Substitutions in a Minibinder Against a VOC Family Protein

The target is a VOC family protein from Oscillospiraceae, or possibly one domain of it. Its site mixes strand and loop, offering both nonpolar side chains and hydrogen-bonding groups. Every structure and change in binding described here comes from computation, with nothing measured in the lab.

Target sequence: MSPHQGIHHISLKTQGEAQFQQVLAFYRDVLGCPLVRTWGAGGNSGAMLDLGNTLLEVTANGAPGLKKGLFGHIAFAAADVDALAERVRAAGRPVWMGPVDQNLGGGYPIRIAFCTGPAGEDIEFFQER

Starting binder sequence: SPNSPETVARVLRQMDDYLQELRRQRRAAAGAGDTAAAEELQREIEAHLDNMPDYLRRFGPPQ

In silico complex, binder last:
């Protein structure tokens, strides 16, 4: 048995309340992630959204000029990657890779797509075949 | 067929199209004097360029 209970959340920083609200709207309204809780105000705003099997924490206190970090992207498991990609496109955001079939490492069949969220974060949609 | 050279070429073209769109947006922001937006777009361009080889390698041959 693991000495922990798995991942409670992953934290995503945004630069101020305007970007914070854009990120909430994207994950909630486009990706269908329910808003679970909020706290604070202005530059101290925070929220958690339900990703299905864990939480995304979003905060408004990110420093300007943050680069993409060591964690490259979040990948959402999907039964229908094409439908998720279309929801993103319908919301006016580009899907810059896929939907496309791939044999990862030659032996692991998947269908994937990538987009970038409102804070500049890479997001993968990942369908096992 | 998955991982075919034709599929990889289409994906590369798709990713390059996005890169060129980011470059257009950066030029427009710079031309409008929106320095903060132009700098943010430059960072996104650099990240996209840095990540492209890794994403394309996922179509690599069996290990």
């Amino acid at each position: 048995m693991s000495p922990h209970q798995g991942i409670h959340h992953i934290s995503l920083k945004t630069q101020g309340e305007a970007q914070f609200q854009q990120v909430l709207a994207f994950y909630r309204d486009v990706l269908g992630c329910p808003l679970v809780r909020t706290w604070g105000a202005g530059g101290n705003s925070g929220a958690m959204l339900d990703l299905g099997n864990t939480l995304l924490e979003v905060t408004a206190n990110g420093a300007p000029g943050l680069k993409k970090g060591l964690f490259g992207h979040i990948a959402f498991a999907a039964a229908d990657v094409d439908a998720l990609a279309e929801r993103v496109r319908a919301a006016g955001r580009p899907v810059w890779m896929g939907p496309v079939d791939q044999n990862l490492g030659g032996g692991y069949p998947i269908r994937i797509a990538f987009c970038t969220g409102p804070a500049g974060e890479d997001i993968e949609f990942f369908q096992e075949r | 067929s998955p991982n075919s050279p034709e599929t990889v070429a289409r994906v590369l073209r798709q990713m390059d199209d996005y890169l060129q769109e980011l470059r257009r947006q950066r030029r427009a922001a710079a031309g409008a004097g929106d320095t903060a937006a132009a700098e943010e777009l430059q960072r996104e361009i650099e990240a996209h360029l840095d990540n492209m080889p890794d994403y394309l390698r996922r179509f690599g041959p069996p290990q």

The 63-residue binder meets the site with two helices and its terminal loops. Helix 1 lies along target residues P94 to V100, helix 2 reaches from target K68 across W96 and M97 to L104, and the N-terminal loop touches target D101 to N103. Each mutant is compared with the baseline, the best design so far.

1. Is M15V+R43Y+Y55Q a gain-of-affinity change? Prediction: No, affinity falls sharply. In the baseline, binder M15 and Y55 both rest on target W96 and M97, Y55 also meets target F114 and hydrogen-bonds to D122, and binder R43 touches target G65. The mutant has no reliable pose. Valine is shorter than methionine and glutamine has no ring, so poorer cover of the nonpolar patch is a plausible cause.

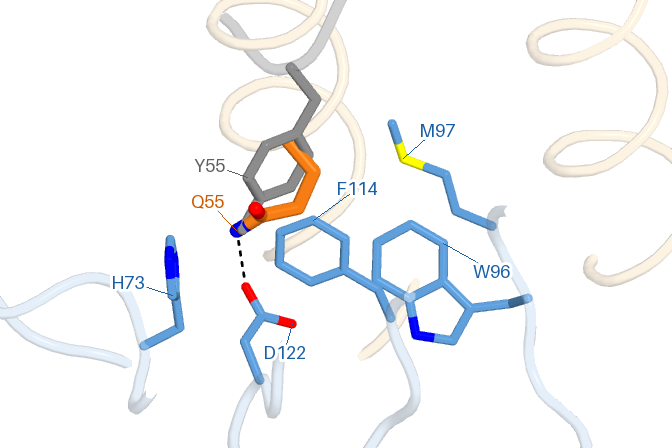
Y55Q near target W96, M97, F114 and D122, with the old side chain gray, the new one orange and target residues blue. Throughout, dashed lines are the polar contacts of just the one model drawn; the description keeps to bonds found in a majority of the models.

2. Is E44D+Y55N+R58E the better binder here? Prediction: No, it is far worse. In helix 2, N55 still reaches target W96 and M97 but gives up F114 and the hydrogen bond to D122. E58 loses the arginine's hydrogen bond to target Q102 and its salt bridge with E124, which an acid cannot replace. Position 44 has little contact to lose.

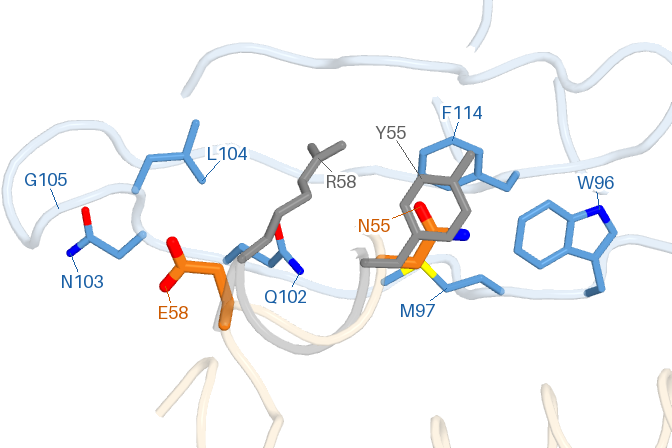
R58E and Y55N with target W96, M97, Q102 and L104.

3. How would N3E+R58M+Q63A change the interaction with the target? Prediction: It would weaken it greatly. Binder N3, in the opening loop, hydrogen-bonds to the backbone of target N103, whereas E3 merely leans on Q102. M58 touches target I112 and bonds to Q102 through backbone, but has no charge for E124. Position 63 makes no lasting contact either way, so the lost polar links are the likelier explanation.

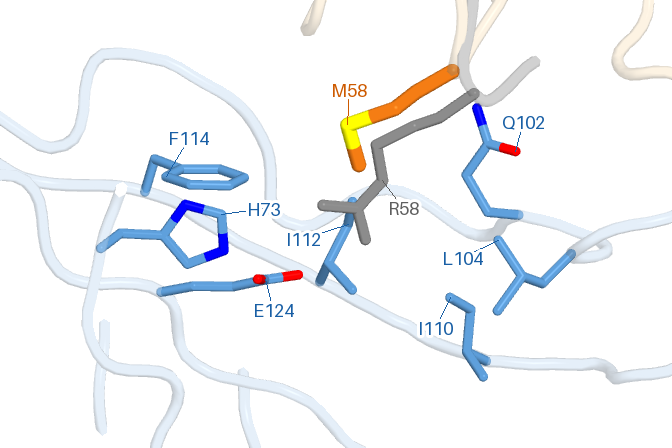
R58M with target Q102, L104, I112 and E124.

4. If N51R+R58W were the only difference from the baseline, would binding remain the same? Prediction: No, it would increase. In helix 2, N51 only grazes target K68 and D122. The longer, positive R51 lies against target W96, hydrogen-bonds to T116 and forms a salt bridge with D122, though it comes near the like charge of K68. W58 surrenders the links to target Q102 and E124 and only brushes L104. Binder Y55 leaves target W96, F114 and D122 to hydrogen-bond with Q102. The contacts suggest that R51 supplies the gain, although neither substitution is tested alone. Both are carried into the new baseline.

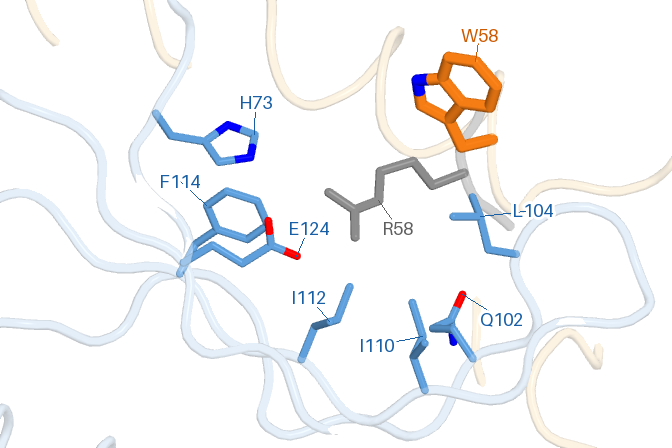
R58W with target Q102, L104, I112 and E124.

5. Does Q14N+F59Y, one wonders, leave the target bound more firmly than the baseline does? Prediction: No, far less firmly. Binder Q14, in helix 1, hydrogen-bonds to the backbone of target V95 and G98, while binder F59 nestles against target Q102, N103, L104 and I112. No convincing pose emerges for the mutant. Asparagine may be one carbon too short to reach that backbone, or the tyrosine hydroxyl may fit poorly among nonpolar neighbors.

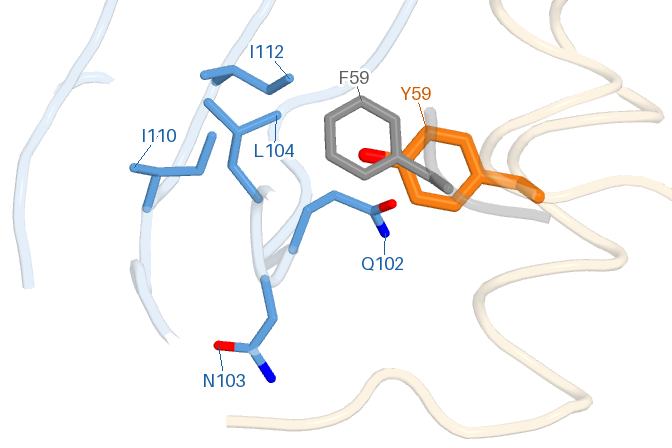
F59Y laid onto the baseline's pose, with target Q102, N103, L104 and I112.

6. Does P2Q+Y55R bring a gain of affinity? Prediction: No, it brings a large loss. Binder P2 sits against target D101 and Q102, whereas Q2 makes no stable contact, and neighboring N3 lets go of target N103. R55 touches target M97 and F114 but lacks the tyrosine's hydrogen bond to Q102. Contacts gained at binder E44 and W58 do not compensate. Rigid proline may help hold the opening loop in place.

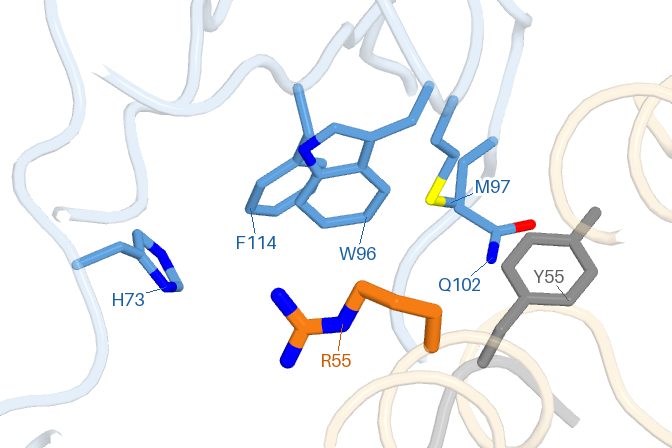
Y55R with target M97, Q102 and F114.

7. Would T7Q+Y18F+A47M make the better binder? Prediction: No, a much worse one. In helix 1, T7 skims target V100 to Q102 and Y18 lies on target P94 and W96; in helix 2, A47 touches target K68. The mutant cannot be placed with confidence. Phenylalanine keeps the ring and drops only a hydroxyl, so crowding at 7 or 47 is possible, but the contacts do not settle the cause.

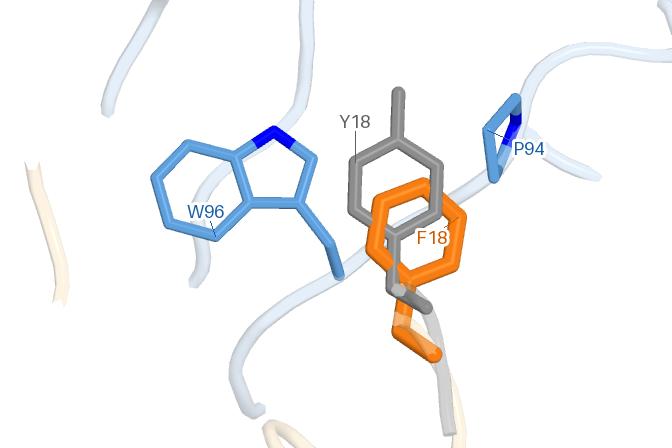
Y18F with target P94 and W96.

8. What would E44Q+Y55E do to the interaction? Prediction: It would weaken it substantially. In this baseline, binder E44 forms a salt bridge with target K68, although it also lies near the acidic D122. Neutral Q44 disengages, and binder A47 loses K68 too. E55 abandons both target M97 and Q102, as might be expected when a carboxylate replaces a ring resting on methionine.

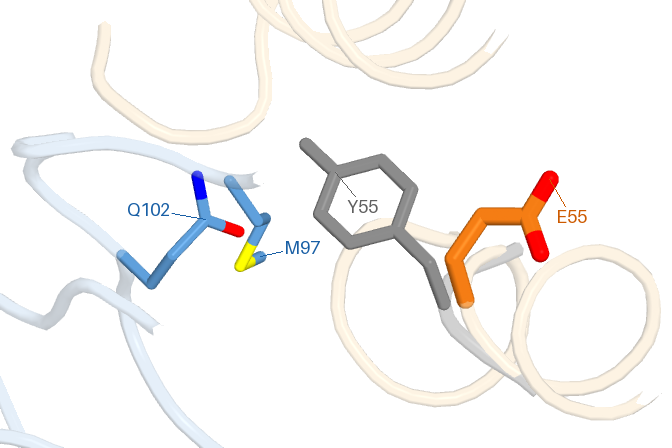
Y55E with target M97 and Q102.

9. With Q14L+F59Y as the only difference, would binding stay the same? Prediction: No, it would drop steeply. Again there is no dependable pose. Leucine has no side-chain amide to continue binder Q14's hydrogen bonds to target V95 and G98. However, F59Y is shared with mutant 5, so the added hydroxyl near target L104 and I112 could account for both results.

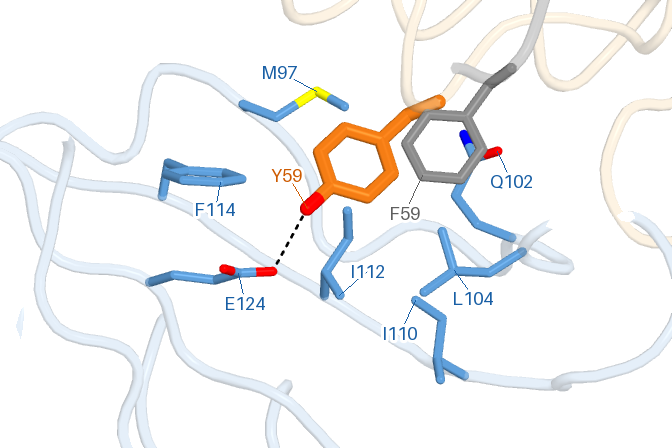
F59Y with target Q102, L104, I112 and F114.

10. And is the target held more firmly with R43Q+F59R? Prediction: No, much less firmly. Binder R43 hardly touches target G65, so glutamine there gives up little. R59 only brushes target Q102 and N103, losing the phenylalanine's packing against L104 and I112. Binder W58 settles onto target Q102 and L104 without rescuing the design. A flexible, charged side chain seems a poor substitute for the ring.

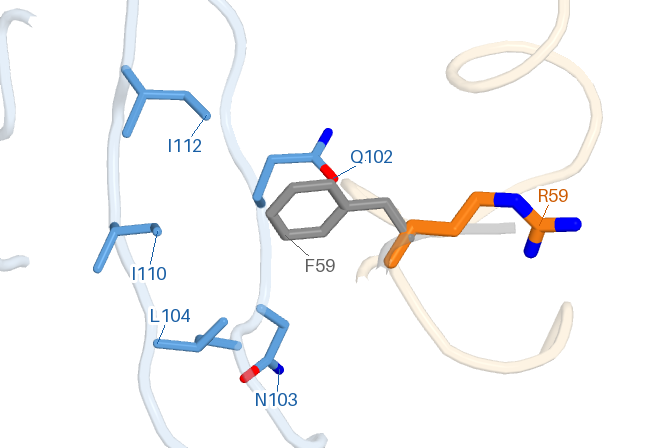
F59R with target Q102, N103, L104 and I112.

11. Is P2A+R10K+R51V a gain-of-affinity combination? Prediction: No, affinity is greatly reduced. The mutant finds no credible pose. Binder R10 scarcely meets target V100, and lysine keeps its charge. The other changes look costlier: alanine removes the proline ring beside target D101 and Q102, and valine has neither the reach nor the polar groups that link binder R51 to target T116 and D122.

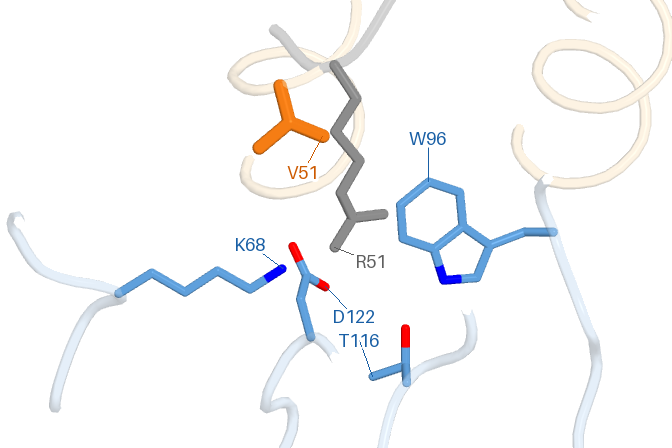
R51V with target K68, W96, T116 and D122.

12. Is the P2V+E44K mutant the better binder? Prediction: No, it is worse by a wide margin. Binder V2 keeps target D101 and Q102 and adds N103, though binder N3 loses its packing there. K44 puts a positive charge where glutamate paired with target K68; the salt bridge disappears, along with binder A47's contact. Charge reversal is a reasonable suspect, but the proline is gone as well.

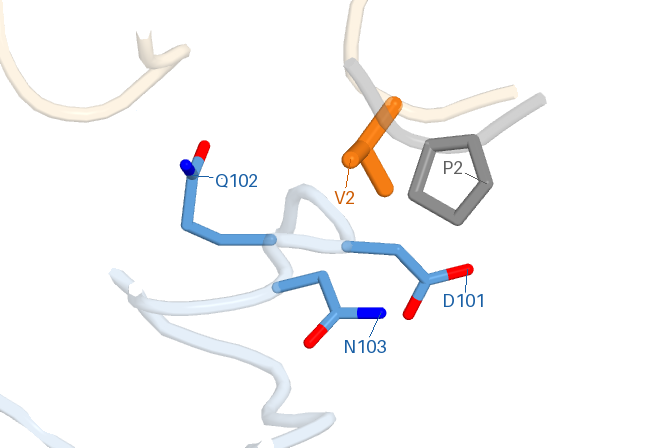
P2V with target D101, Q102 and N103.

13. How would N3V+Y18I+E44K alter the interaction? Prediction: It would weaken it severely. No trustworthy pose remains, and each substitution removes something the baseline uses. V3 has no polar side chain for target N103, I18 has no flat ring for target P94 and W96, and K44 cannot pair with target K68. Their shares of the loss cannot be separated.

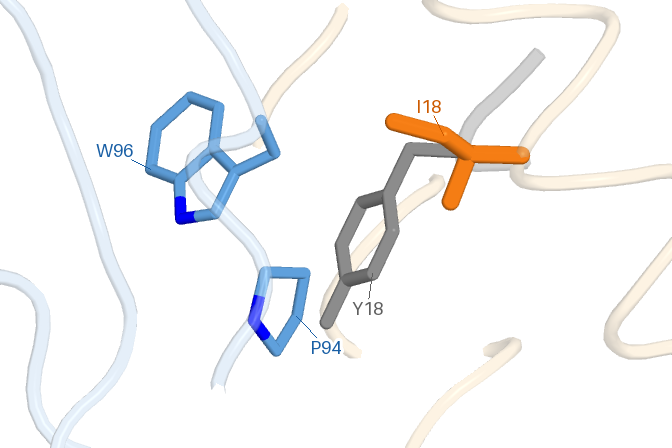
Y18I with target P94 and W96.

14. If only P2L+E44Q distinguished the mutant from the baseline, would binding hold steady? Prediction: No, it would decrease a great deal. Binder L2 touches target D101, Q102 and N103, yet its backbone hydrogen bond to Q102 is gone. Q44 loses the salt bridge, and binder A47 again parts from target K68. The resemblance to mutant 12 suggests that removing the acid, the proline or both is costly even without charge reversal.

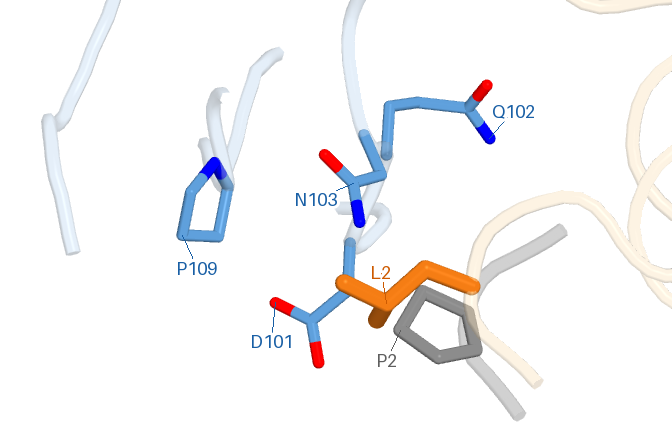
P2L with target D101, Q102 and N103.

15. What about M15L+R51I: does it grip the target more firmly? Prediction: No, far more loosely. The pose is too uncertain to read. Leucine keeps position 15 nonpolar but presents a branched shape to target W96 and M97. Isoleucine, like valine earlier, cannot reproduce binder R51's bonds to target T116 and D122, so nonpolar bulk at 51 is probably not enough.

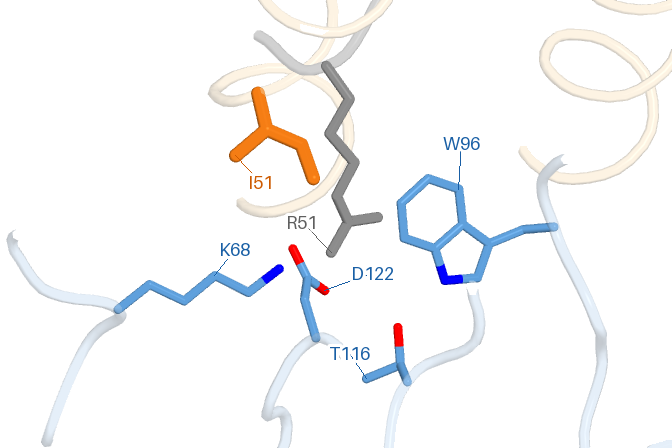
R51I with target K68, W96, T116 and D122.

16. Does affinity rise with Q14D+E44Q+F59L? Prediction: No, it falls a long way. The binder shifts on the target. D14 exchanges the backbone hydrogen bonds to target V95 and G98 for a salt bridge with target R89, Q44 loses target K68, and L59 moves from the L104 patch to target V100. Binder N3 and Y55 also lose their hydrogen bonds to target N103 and Q102. A new salt bridge apparently cannot pay for so much disruption.

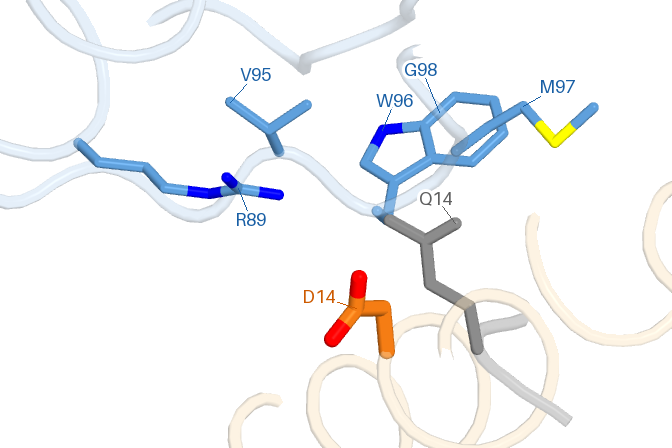
Q14D with target R89, V95, W96 and G98.

17. Is H48V+F59T the stronger binder? Prediction: No, it is much weaker. Binder V48 still touches target W96, as histidine does, but the small T59 keeps only target Q102. The pose moves, and binder R51 loses its bonds to target T116 and D122. A residue can thus lose its partners without being substituted, perhaps here because the end of helix 2 has less support.

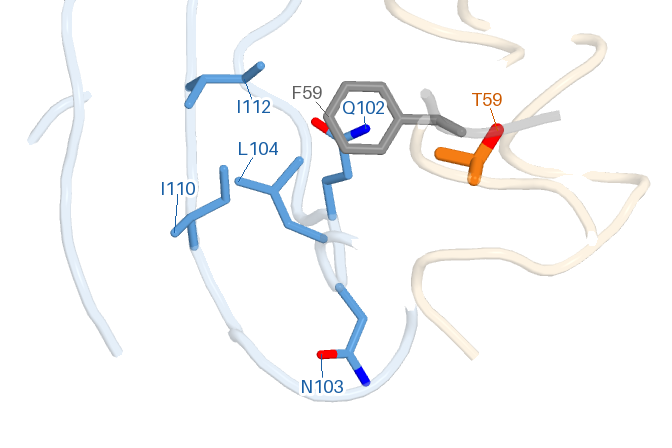
F59T with target Q102, L104 and I112.

18. What effect would E44P+R51N+F59E have on the interaction? Prediction: It would weaken it drastically. The mutant has no well-defined pose. Proline removes the partner of target K68 and may distort helix 2, N51 restores a side chain that scarcely reaches target D122, and E59 brings charge to the site beside target L104 and I112. Any of these could contribute.

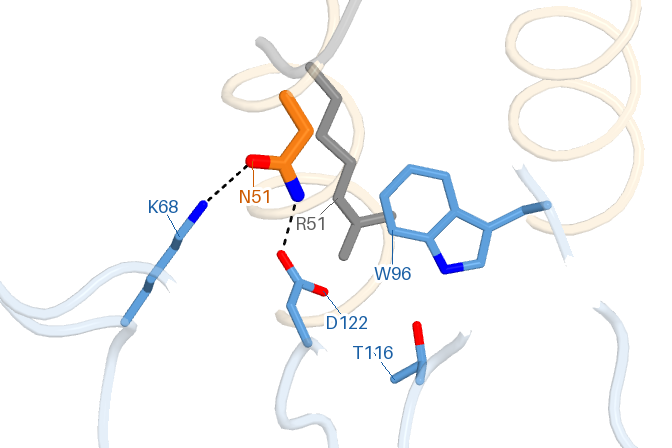
R51N with target K68, W96, T116 and D122.

19. Were Q42E+P53E+W58R the only difference from the baseline, would binding be unchanged? Prediction: No, it would increase. Binder positions 42 and 53 make no persistent target contact before or after. R58, like the tryptophan, just brushes target L104 and does not recover its original salt bridge. Binder N3 gains a hydrogen bond to target Q102, but the contacts explain little else. Replacing proline may steady helix 2, though no mutant isolates that effect. All three substitutions are kept.

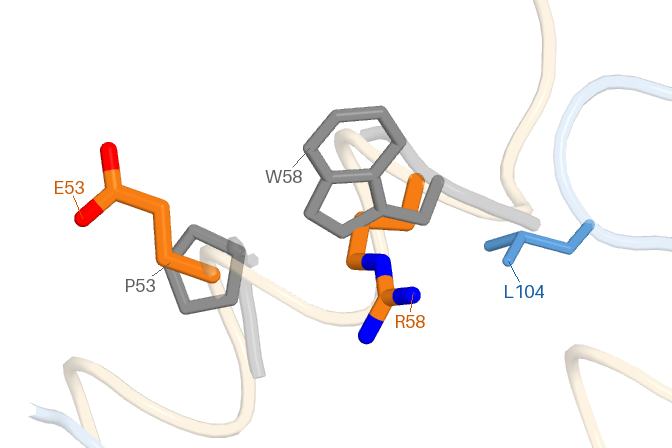
W58R and P53E with target L104.

Mutant 19 is the best design overall, with a confidently modelled interface and predicted binding far better than the start's. Because position 58 returns to arginine, its net substitutions are Q42E+N51R+P53E.

Final binder sequence: SPNSPETVARVLRQMDDYLQELRRQRRAAAGAGDTAAAEELEREIEAHLDRMEDYLRRFGPPQ

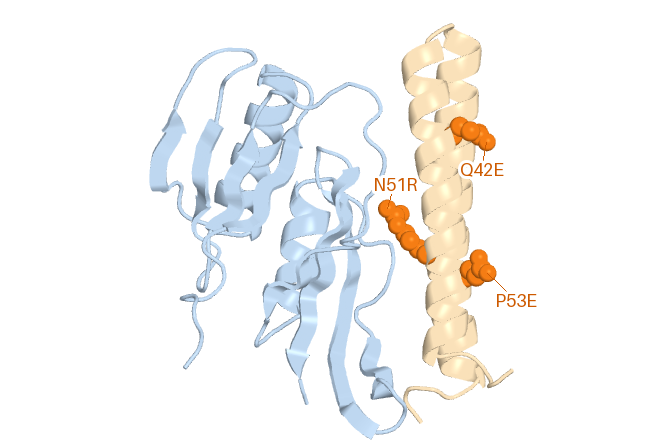
The whole final complex, with the target pale blue, the binder pale orange and side chains that differ from the start as orange spheres.

What does this target want from a binder? The predictions favor covering target W96, M97 and their neighbors with V11, M15, Y18, H48 and Y55, and keeping a nonpolar ring, F59, beside target L104. Around that packing they favor well-placed polar groups: a long, positive R51 for target T116 and D122, an acid at 44 for target K68, a glutamine at 14 for the backbone of target V95 and G98, and the tyrosine hydroxyl at 55 for target Q102. In the opening loop, they favor P2 and N3 against target D101 to N103. Position 58 contributes little direct contact once R51 is present, and glutamates at 42 and 53 are accommodated without engaging the target.

The predictions argue against short or nonpolar residues at 51, losing the acid at 44, shortening or removing the amide at 14, replacing the rings at 55 and 59, and disturbing the opening loop. Every mutant combines substitutions, so these preferences are inferences from recurring patterns, and whether any design really binds remains unknown.